# Mutating a nanobody against a Pelagibacterium DUF4180 protein

A tyrosine on a loop offers a binder two things at once: a flat ring to lean on and a hydroxyl for hydrogen bonding. One such residue marks the site on this target, a DUF4180 domain-containing protein from Pelagibacterium.

Target sequence: MRHVSIGGQVIVVVDDNGLQLNDEQGALDLLGEIYGSEAEWVAIPVSRLAPDFFELRNRKAGGFFQKLTNYRMKALIVGDISEHLANSKALQDFVRECNRGGSFRFLNCLSELAGSATSP

Starting nanobody: QVQLVESGGGLVQAGGSLRLSCAASRRTDGIPAMAWFRQAPGKEREFVAKIYLIKSTTTYGDSVKGRFTISRDKGKNTVYLQMDSLKPEDTAVYYCAAGLRFRDTVREEEFDYWGQGTQVTVSS

In silico complex, binder last:
């Protein structure tokens, strides 16, 4: 794992390669991977998520984010999900609510933080 | 809020063993770390052992390494401290603590919840 500082916030960035993060157990695996980090935000590449993670009806994403919430970990989902968004109105609404809520945010790339806000 | 209750303290002869327990008032889901600290009369509170509950990773104070073992019941709200080869200098009130942060730290100010303590007395 590595750390970056953007807008005065320290973000722990997990590797593009690693265990596939599916659900509640995926959240626990992630929290184990970042042990020792002082960051309040974890940046998760879309490549680390299960292929069906964004099919909201399977409840994988909901379980994943609820577990992170239980542990007070905030997350950035980093990568292009435009094809998933195009095929799901529910996902569009979910991403919009996450981005408004302040704990989970979807970005195409981390550089968007330097151009848009002082915090992630 | 989490309430922590220690038990298992008592009087033991040097070279003996004790097992301390710390029960949390609810499941430890959402609590990354639990630890034991101790305070002898006239001394500052000292770190004893910590467990990162997500991976069961353990950390020990130098004075107890190899003699004490911290553990947990998987899926339960209880953490244990097995104390072997006890010495008179281990005499103290032992406190259980829970931390809400992921930091790898042994400083007492990084722990958010504390028990009332249990007395351990090791006779010479």
């Amino acid at each position: 794992m590595r750390h970056v500082s953007i807008g005065g916030q320290v973000i722990v960035v997990v590797d593009d390669n690693g265990l596939q993060l599916n659900d509640e157990q995926g959240a626990l695996d992630l929290l184990g991977e970042i042990y020792g980090s002082e960051a309040e935000w974890v940046a998760i590449p879309v490549s680390r998520l299960a292929p069906d993670f964004f099919e909201l009806r399977n409840r994988k994403a909901g379980g994943f984010f609820q577990k992170l919430t239980n542990y007070r970990m905030k997350a950035l989902i980093v990568g292009d999900i435009s094809e998933h968004l195009a095929n799901s109105k529910a996902l569009q609404d979910f991403v919009r609510e996450c981005n408004r809520g302040g704990s989970f945010r979807f970005l195409n790339c981390l550089s968007e933080l330097a151009g848009s806000a002082t915090s992630p | 809020q989490v309430q922590l209750v220690e038990s298992g303290g008592g009087l033991v002869q040097a070279g003996g063993s004790l097992r301390l327990s710390c029960a949390a008032s609810r499941r430890t889901d959402g609590i990354p770390a639990m630890a034991w600290f101790r305070q002898a009369p006239g001394k500052e509170r000292e770190f004893v052992a910590k467990i990162y509950l997500i991976k069961s990773t353990t950390t020990y104070g130098d004075s107890v390494k190899g003699r004490f073992t911290i553990s947990r019941d998987k899926g339960k709200n209880t953490v244990y401290l097995q104390m072997d080869s006890l010495k008179p200098e281990d005499t103290a009130v032992y406190y259980c603590a829970a931390g809400l942060r992921f930091r790898d730290t042994v400083r007492e100010e990084e722990f958010d919840y504390w028990g009332q303590g249990t007395q351990v007395t090791v006779s010479s």

All structures and outcomes here are computed predictions, with nothing measured at the bench. Numbering runs sequentially along each chain, without an antibody scheme.

At the start, the nanobody's Tyr52, Thr57 and Asp104 gathered around that loop tyrosine, Tyr35. Its Pro32, Ile54 and Phe102, one from each binding loop (CDR1, CDR2 and CDR3), met a second target tyrosine, Tyr71, on a helix. Each mutant was made from, and compared with, the best design so far, called the working design.

## Lys55 to Arg, Arg103 to Ser

Changing Lys55 to Arg and Arg103 to Ser gave a mutant far inferior by the score. Lys55, in CDR2, had rested on the target's Gly32, and Arg103, in CDR3, on its Glu38. The mutant could not be placed reliably, so its contacts offered no explanation.

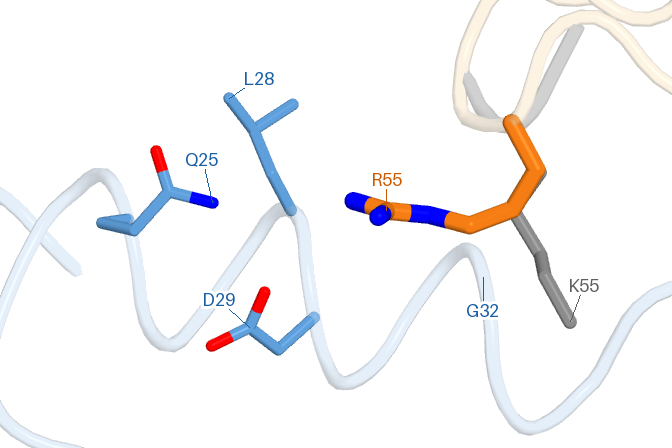
Lys55 to Arg, overlaid on the earlier pose, with the old side chain gray, the new one orange and target residues including Leu28 and Gly32 blue. These views use one predicted model apiece and draw its polar contacts as dashes; the text counts only contacts that most of the models share.

## Arg103 to Phe, Asp104 to Leu

By the score, Arg103 to Phe with Asp104 to Leu was far inferior. Phe103 still lay against the target's Glu38, but Leu104 gave up the aspartate's hydrogen bond and packing with Tyr35. The binder's Phe102 also lost its backbone hydrogen bond to target Gly36, suggesting that the two greasy replacements disturbed how CDR3 sat.

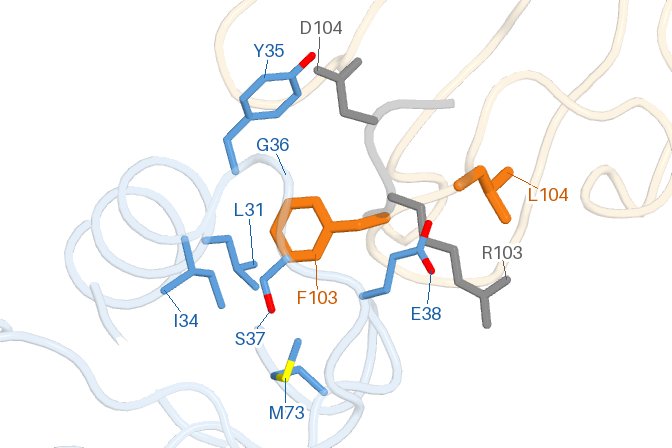
Arg103 to Phe and Asp104 to Leu beside target Tyr35, Gly36 and Glu38.

## Ile54 to Leu, Thr59 to Val

The CDR2 pair Ile54 to Leu and Thr59 to Val proved much inferior to the working design. Ile54 had nestled against the target's Leu31 and Tyr71, while Thr59 only grazed Tyr35. Both swaps roughly preserved size, yet no trustworthy pose emerged to explain the drop.

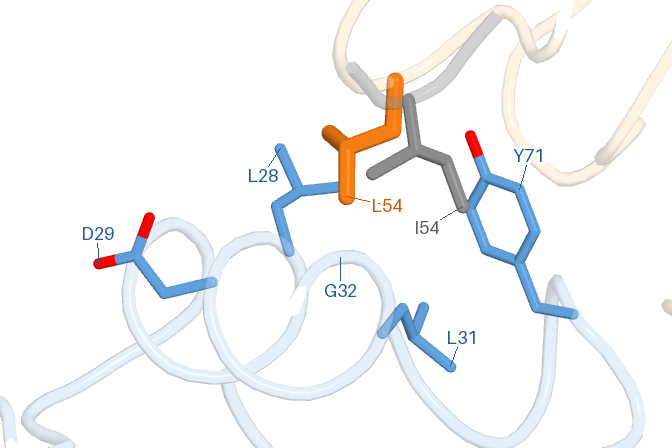
Ile54 to Leu, overlaid on the earlier pose, near target Leu31 and Tyr71.

## Thr57 to Ile

Thr57 to Ile, alone, was far inferior by the score. This CDR2 threonine had leaned on the target's Tyr35. Isoleucine is larger and lacks the hydroxyl, and either difference could have mattered, but the new pose was too uncertain to tell.

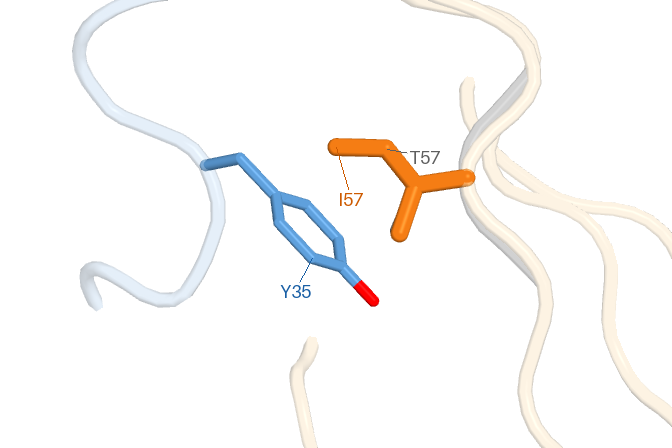
Thr57 to Ile, overlaid on the earlier pose, beside target Tyr35.

## Pro32 to Thr, Thr59 to Ala

Combining Pro32 to Thr with Thr59 to Ala left the design greatly inferior. Pro32 had sat against the target's Tyr71, and Thr59 at the fringe of Tyr35. Proline restricts the backbone, so replacing it may have loosened CDR1, though there was no dependable pose to check.

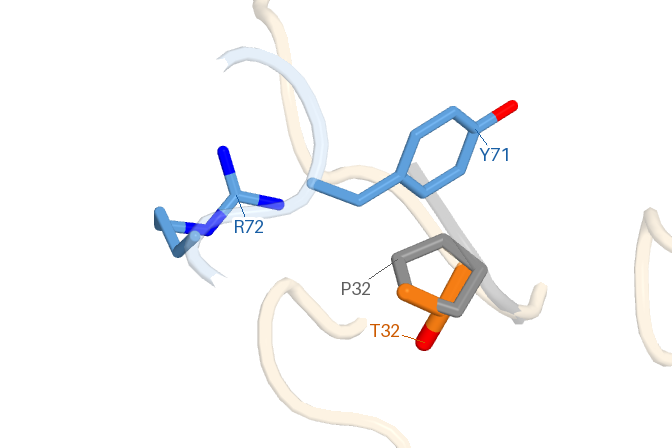
Pro32 to Thr, overlaid on the earlier pose, near target Tyr71 and Arg72.

## Gly30 to Ala, Arg103 to Tyr

The mutant carrying Gly30 to Ala and Arg103 to Tyr was far inferior by the score. In CDR1, the backbone of Gly30 had hydrogen-bonded to the target's Tyr71 and Arg72, while Arg103 had contacted Glu38. With the new placement unresolved, neither mutation could be singled out.

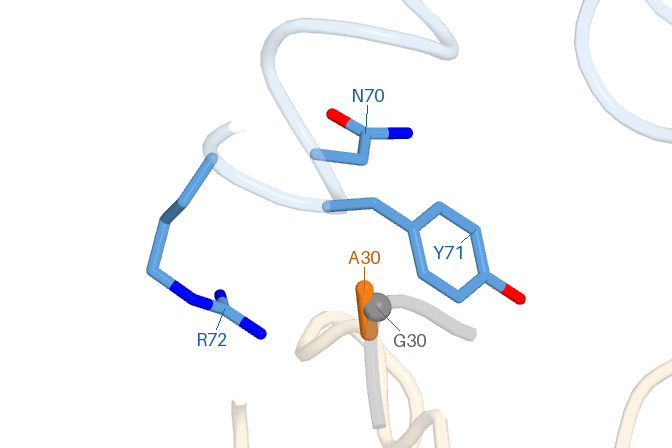
Gly30 to Ala, overlaid on the earlier pose, near target Asn70, Tyr71 and Arg72.

## Ile31 to Thr

Mutating Ile31 to Thr made the design inferior by a wide margin. Ile31 had only brushed the target's Tyr71 and Arg72, and threonine still brushed Tyr71. So small a contact change explained little; perhaps the hydrophobic isoleucine supported CDR1 from within.

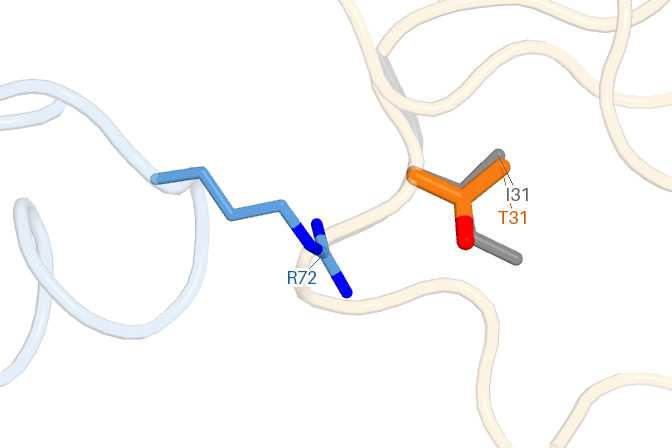
Ile31 to Thr near target Arg72.

## Gly30 to Phe, Thr57 to Leu

Gly30 to Phe plus Thr57 to Leu came out far inferior by the score. Both added bulk, one where the binder's backbone had met target Tyr71 and Arg72, the other against target Tyr35. Crowding was plausible, but no reliable pose confirmed it.

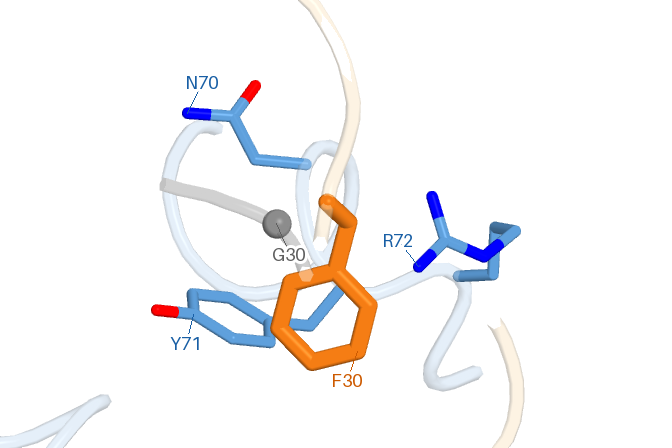
Gly30 to Phe, overlaid on the earlier pose, near target Asn70, Tyr71 and Arg72.

## Ile54 to Leu

On its own, Ile54 to Leu was about level with the working design and was not kept. Leucine covered the target's Leu31 and Tyr71 as isoleucine had, so this hydrophobic patch seemed to accept either shape. That pointed to Thr59 to Val, or the combination, as the trouble in the earlier pair.

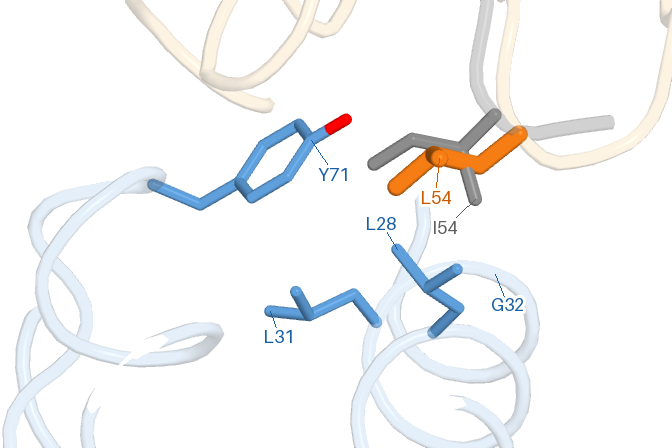
Ile54 to Leu among target Leu28, Leu31 and Tyr71.

## Tyr52 to Phe, Val106 to Thr

Tyr52 to Phe with Val106 to Thr was superior by the score and became the working design. Without its hydroxyl, residue 52 lost a hydrogen bond to the backbone of target Leu31, but its ring now lay on Gly32 as well as Tyr35. A helical glycine leaves a flat surface that can suit a nonpolar ring.

The binder's Ile54 also reached target Leu28, and its Phe102 reached Tyr35, although that tyrosine lost its packing with Thr57 and its hydrogen bond with Asp104. Residue 106, in CDR3, had no lasting target contact before or after, but its contribution could not be separated.

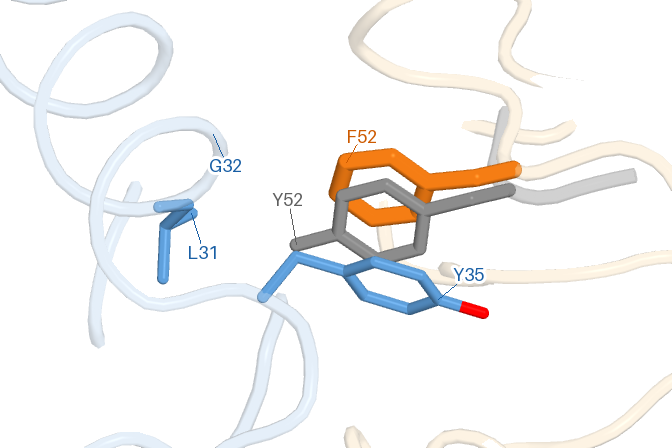
Tyr52 to Phe against target Leu31, Gly32 and Tyr35.

## Gly30 to Asp, Asp104 to Val

Against the new working design, Gly30 to Asp with Asp104 to Val was far inferior. Gly30 had supplied backbone bonds to target Tyr71 and Arg72, and Asp104 had still touched Tyr35. An acid near the target's Arg72 might look attractive, but the prediction settled on no credible arrangement.

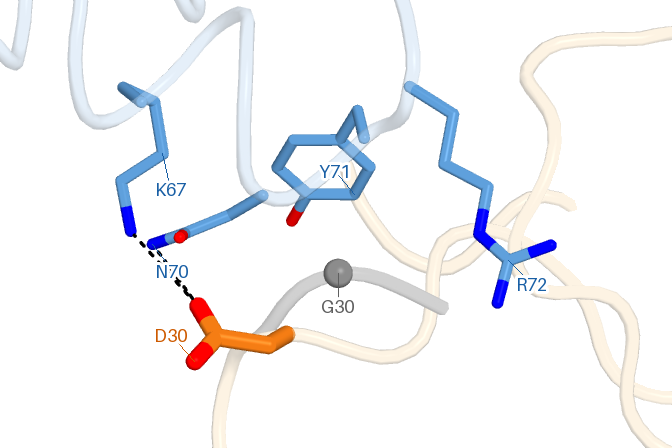
Gly30 to Asp near target Lys67, Tyr71 and Arg72.

## Arg27 to Gly

The score rated Arg27 to Gly superior, and it was carried forward. Neither version of this CDR1 residue touched the target consistently, so contacts did not explain the gain. Glycine may have eased the loop's shape, or removing a positive charge may have helped near the target's Lys67 and Arg72.

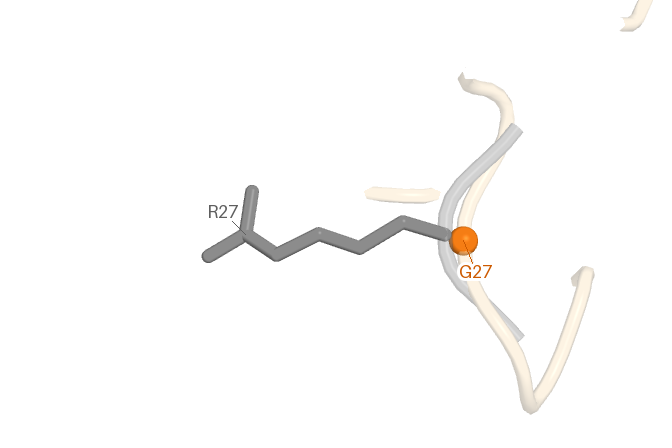
Arg27 to Gly, with no target residue close enough to draw.

## Leu100 to Glu

Changing Leu100 to Glu in CDR3 was inferior by the score. Leucine had lain along the target's Arg72; glutamate kept that contact and added a salt bridge. The charge pair may not have repaid the cost of pulling water away from the glutamate.

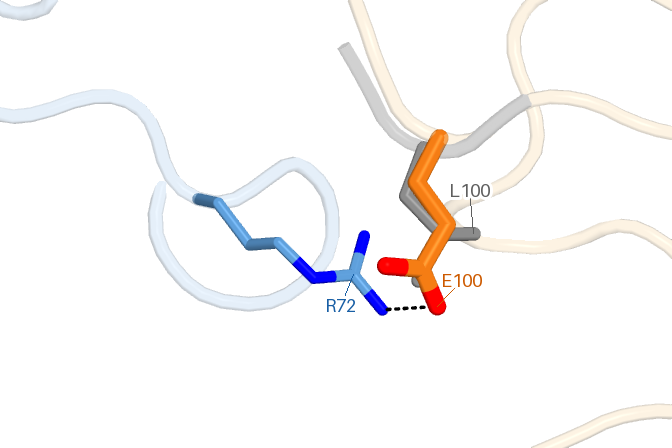
Leu100 to Glu beside target Arg72.

## Asp29 to Gly, Phe102 to Asn

Together, Asp29 to Gly and Phe102 to Asn were far inferior. The binder lost Asp29's salt bridge to target Lys67 and its hydrogen bond to Asn70. Asn102 kept the backbone bond to target Gly36 and the contact with Tyr35, and gained a hydrogen bond to the Leu31 backbone. Gone, however, was the ring's packing against Leu31, Tyr71 and Met73, a hydrophobic cluster probably ill served by a small amide.

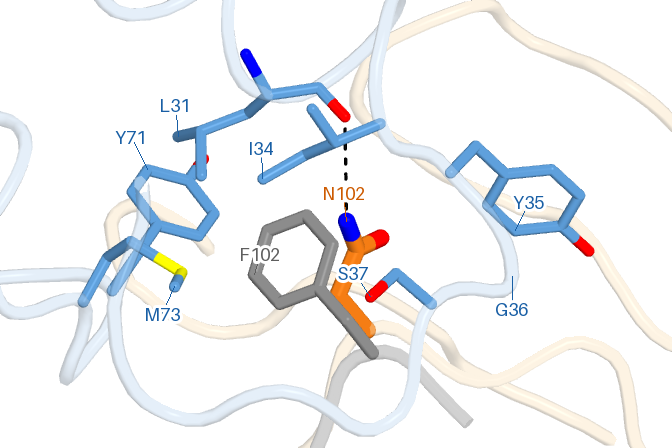
Phe102 to Asn among target Leu31, Tyr35, Tyr71 and Met73.

## Gly30 to Lys, Leu100 to Ile

With Gly30 to Lys and Leu100 to Ile, the design was much inferior by the score. Ile100 stayed on the target's Arg72, but Lys30 traded glycine's backbone bonds for a contact with Asn70. The nanobody shifted, breaking its Asp29 links to Lys67 and Asn70 and a hydrogen bond from its Lys50 to target Tyr35.

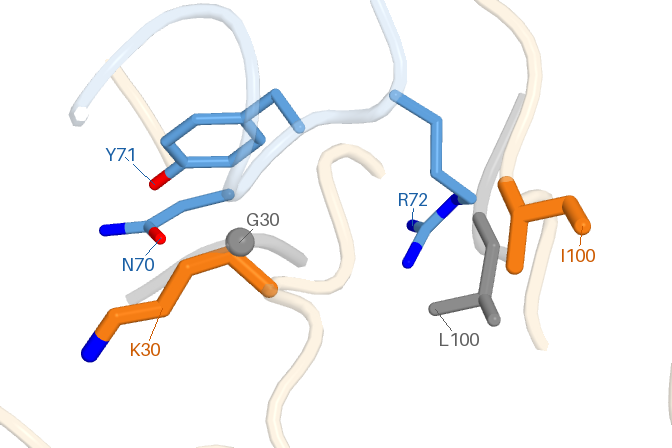
Gly30 to Lys and Leu100 to Ile near target Asn70, Tyr71 and Arg72.

## Gly30 to Met

Gly30 to Met, by itself, was far inferior to the working design. Methionine lay against target Tyr71 and kept the backbone bond to it, but lost the one to Arg72. The pose moved, costing the binder's Asp29, Phe52 and Ile54 their respective links to Asn70, Gly32 and Leu31, though Asp104 picked up target Gly36. Every mutant replacing Gly30 had fared badly, and this isolated change suggested that the site left little room for a side chain.

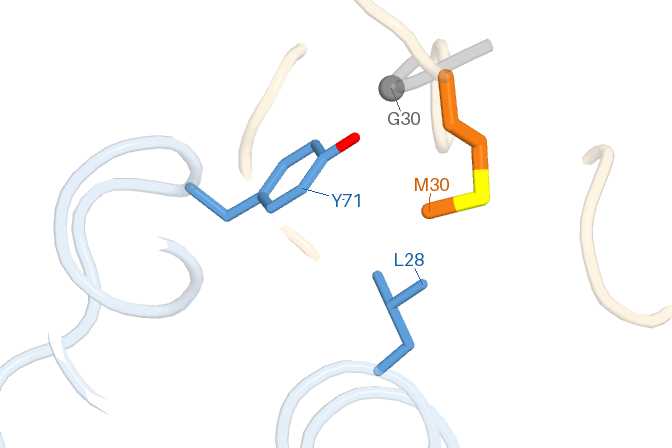
Gly30 to Met near target Leu28 and Tyr71, with the old binder overlaid on the new pose.

## Asp29 to Gly, Phe52 to Leu

Pairing Asp29 to Gly with Phe52 to Leu was far inferior by the score. The polar links to target Lys67 and Asn70 vanished again, and Leu52 touched Tyr35 but no longer Gly32. Among other rearrangements, the binder's Ile54 left target Leu28, and its Arg26 approached the like-charged target Arg72. Either mutation could have driven the decline.

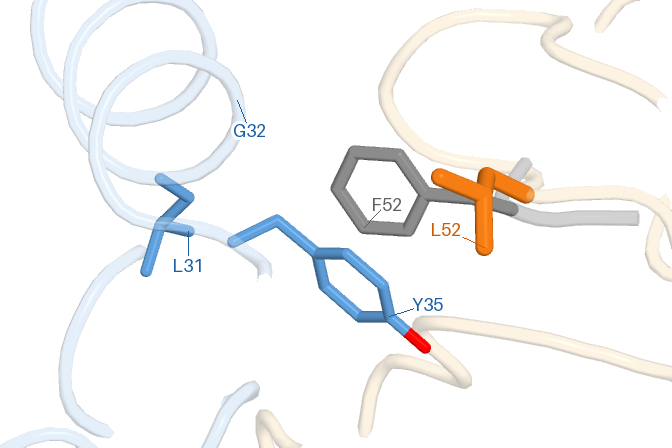
Phe52 to Leu beside target Leu31, Gly32 and Tyr35.

## Gly99 to Leu, Arg101 to Gly

Gly99 to Leu with Arg101 to Gly was superior by the score, and both were kept. Neither position held a steady target contact before or after. Nearby, the binder's Arg103 gained a backbone-to-backbone hydrogen bond with target Ser37, while Tyr35 lost its bond to Lys50 and its packing with Phe102. Moving the glycine may have let CDR3 align better with the target's loop.

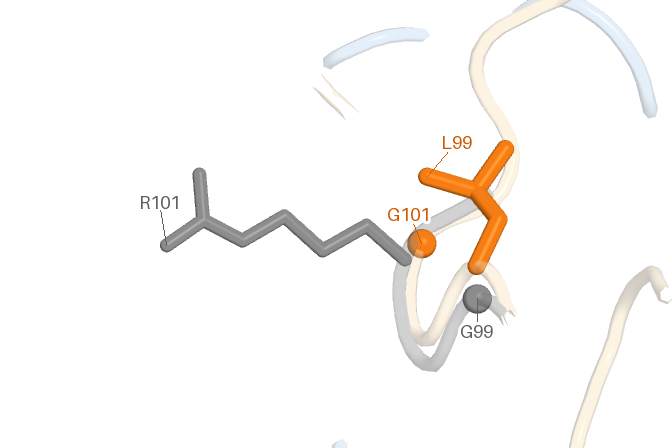
Gly99 to Leu and Arg101 to Gly, with no target residue close enough to draw.

## The resulting design

The best design, far superior to the start by the score, carried Arg27 to Gly, Tyr52 to Phe, Gly99 to Leu, Arg101 to Gly and Val106 to Thr. Its interface was confidently predicted, and of these residues only Phe52 lay steadily against the target.

Final sequence: QVQLVESGGGLVQAGGSLRLSCAASRGTDGIPAMAWFRQAPGKEREFVAKIFLIKSTTTYGDSVKGRFTISRDKGKNTVYLQMDSLKPEDTAVYYCAALLGFRDTTREEEFDYWGQGTQVTVSS

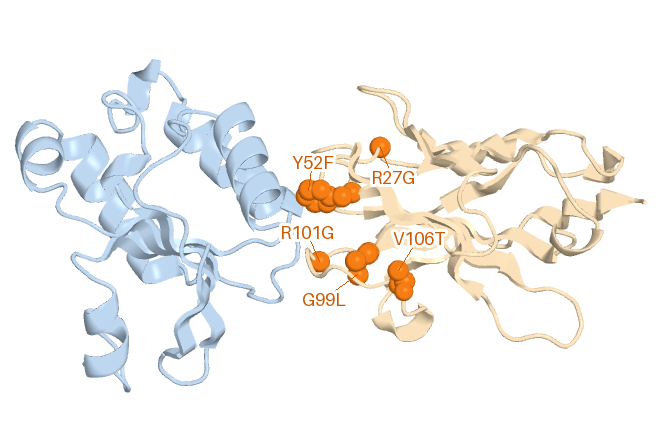
The final complex, with the target pale blue, the binder pale orange and side chains that differ from the start as orange spheres.

## What this target wants from a binder

The predictions favor a hydrophobic center. On the binder, that means a phenylalanine at 52 over target Gly32 and Tyr35, isoleucine or leucine at 54 against Leu31 and Tyr71, and Phe102 among Leu31, Tyr71 and Met73.

Around it, they favor keeping the polar anchors. The binder's acidic Asp29 pairs with target Lys67 and Asn70, and the bare backbone of Gly30 meets Tyr71 and Arg72. In CDR3, the backbones of Phe102 and Arg103 bond to target Gly36 and Ser37, while Asp104 hydrogen-bonds to Tyr35 again in the final model.

They disfavor a side chain at binder position 30, threonine at 31, isoleucine at 57 and glutamate in place of Leu100, despite its salt bridge. Replacing Asp29, Phe102, Arg103 or Asp104 also looks risky, though each was changed only in pairs. The room for better predicted binding seems to lie in preserving these contacts while adjusting the loop residues behind them.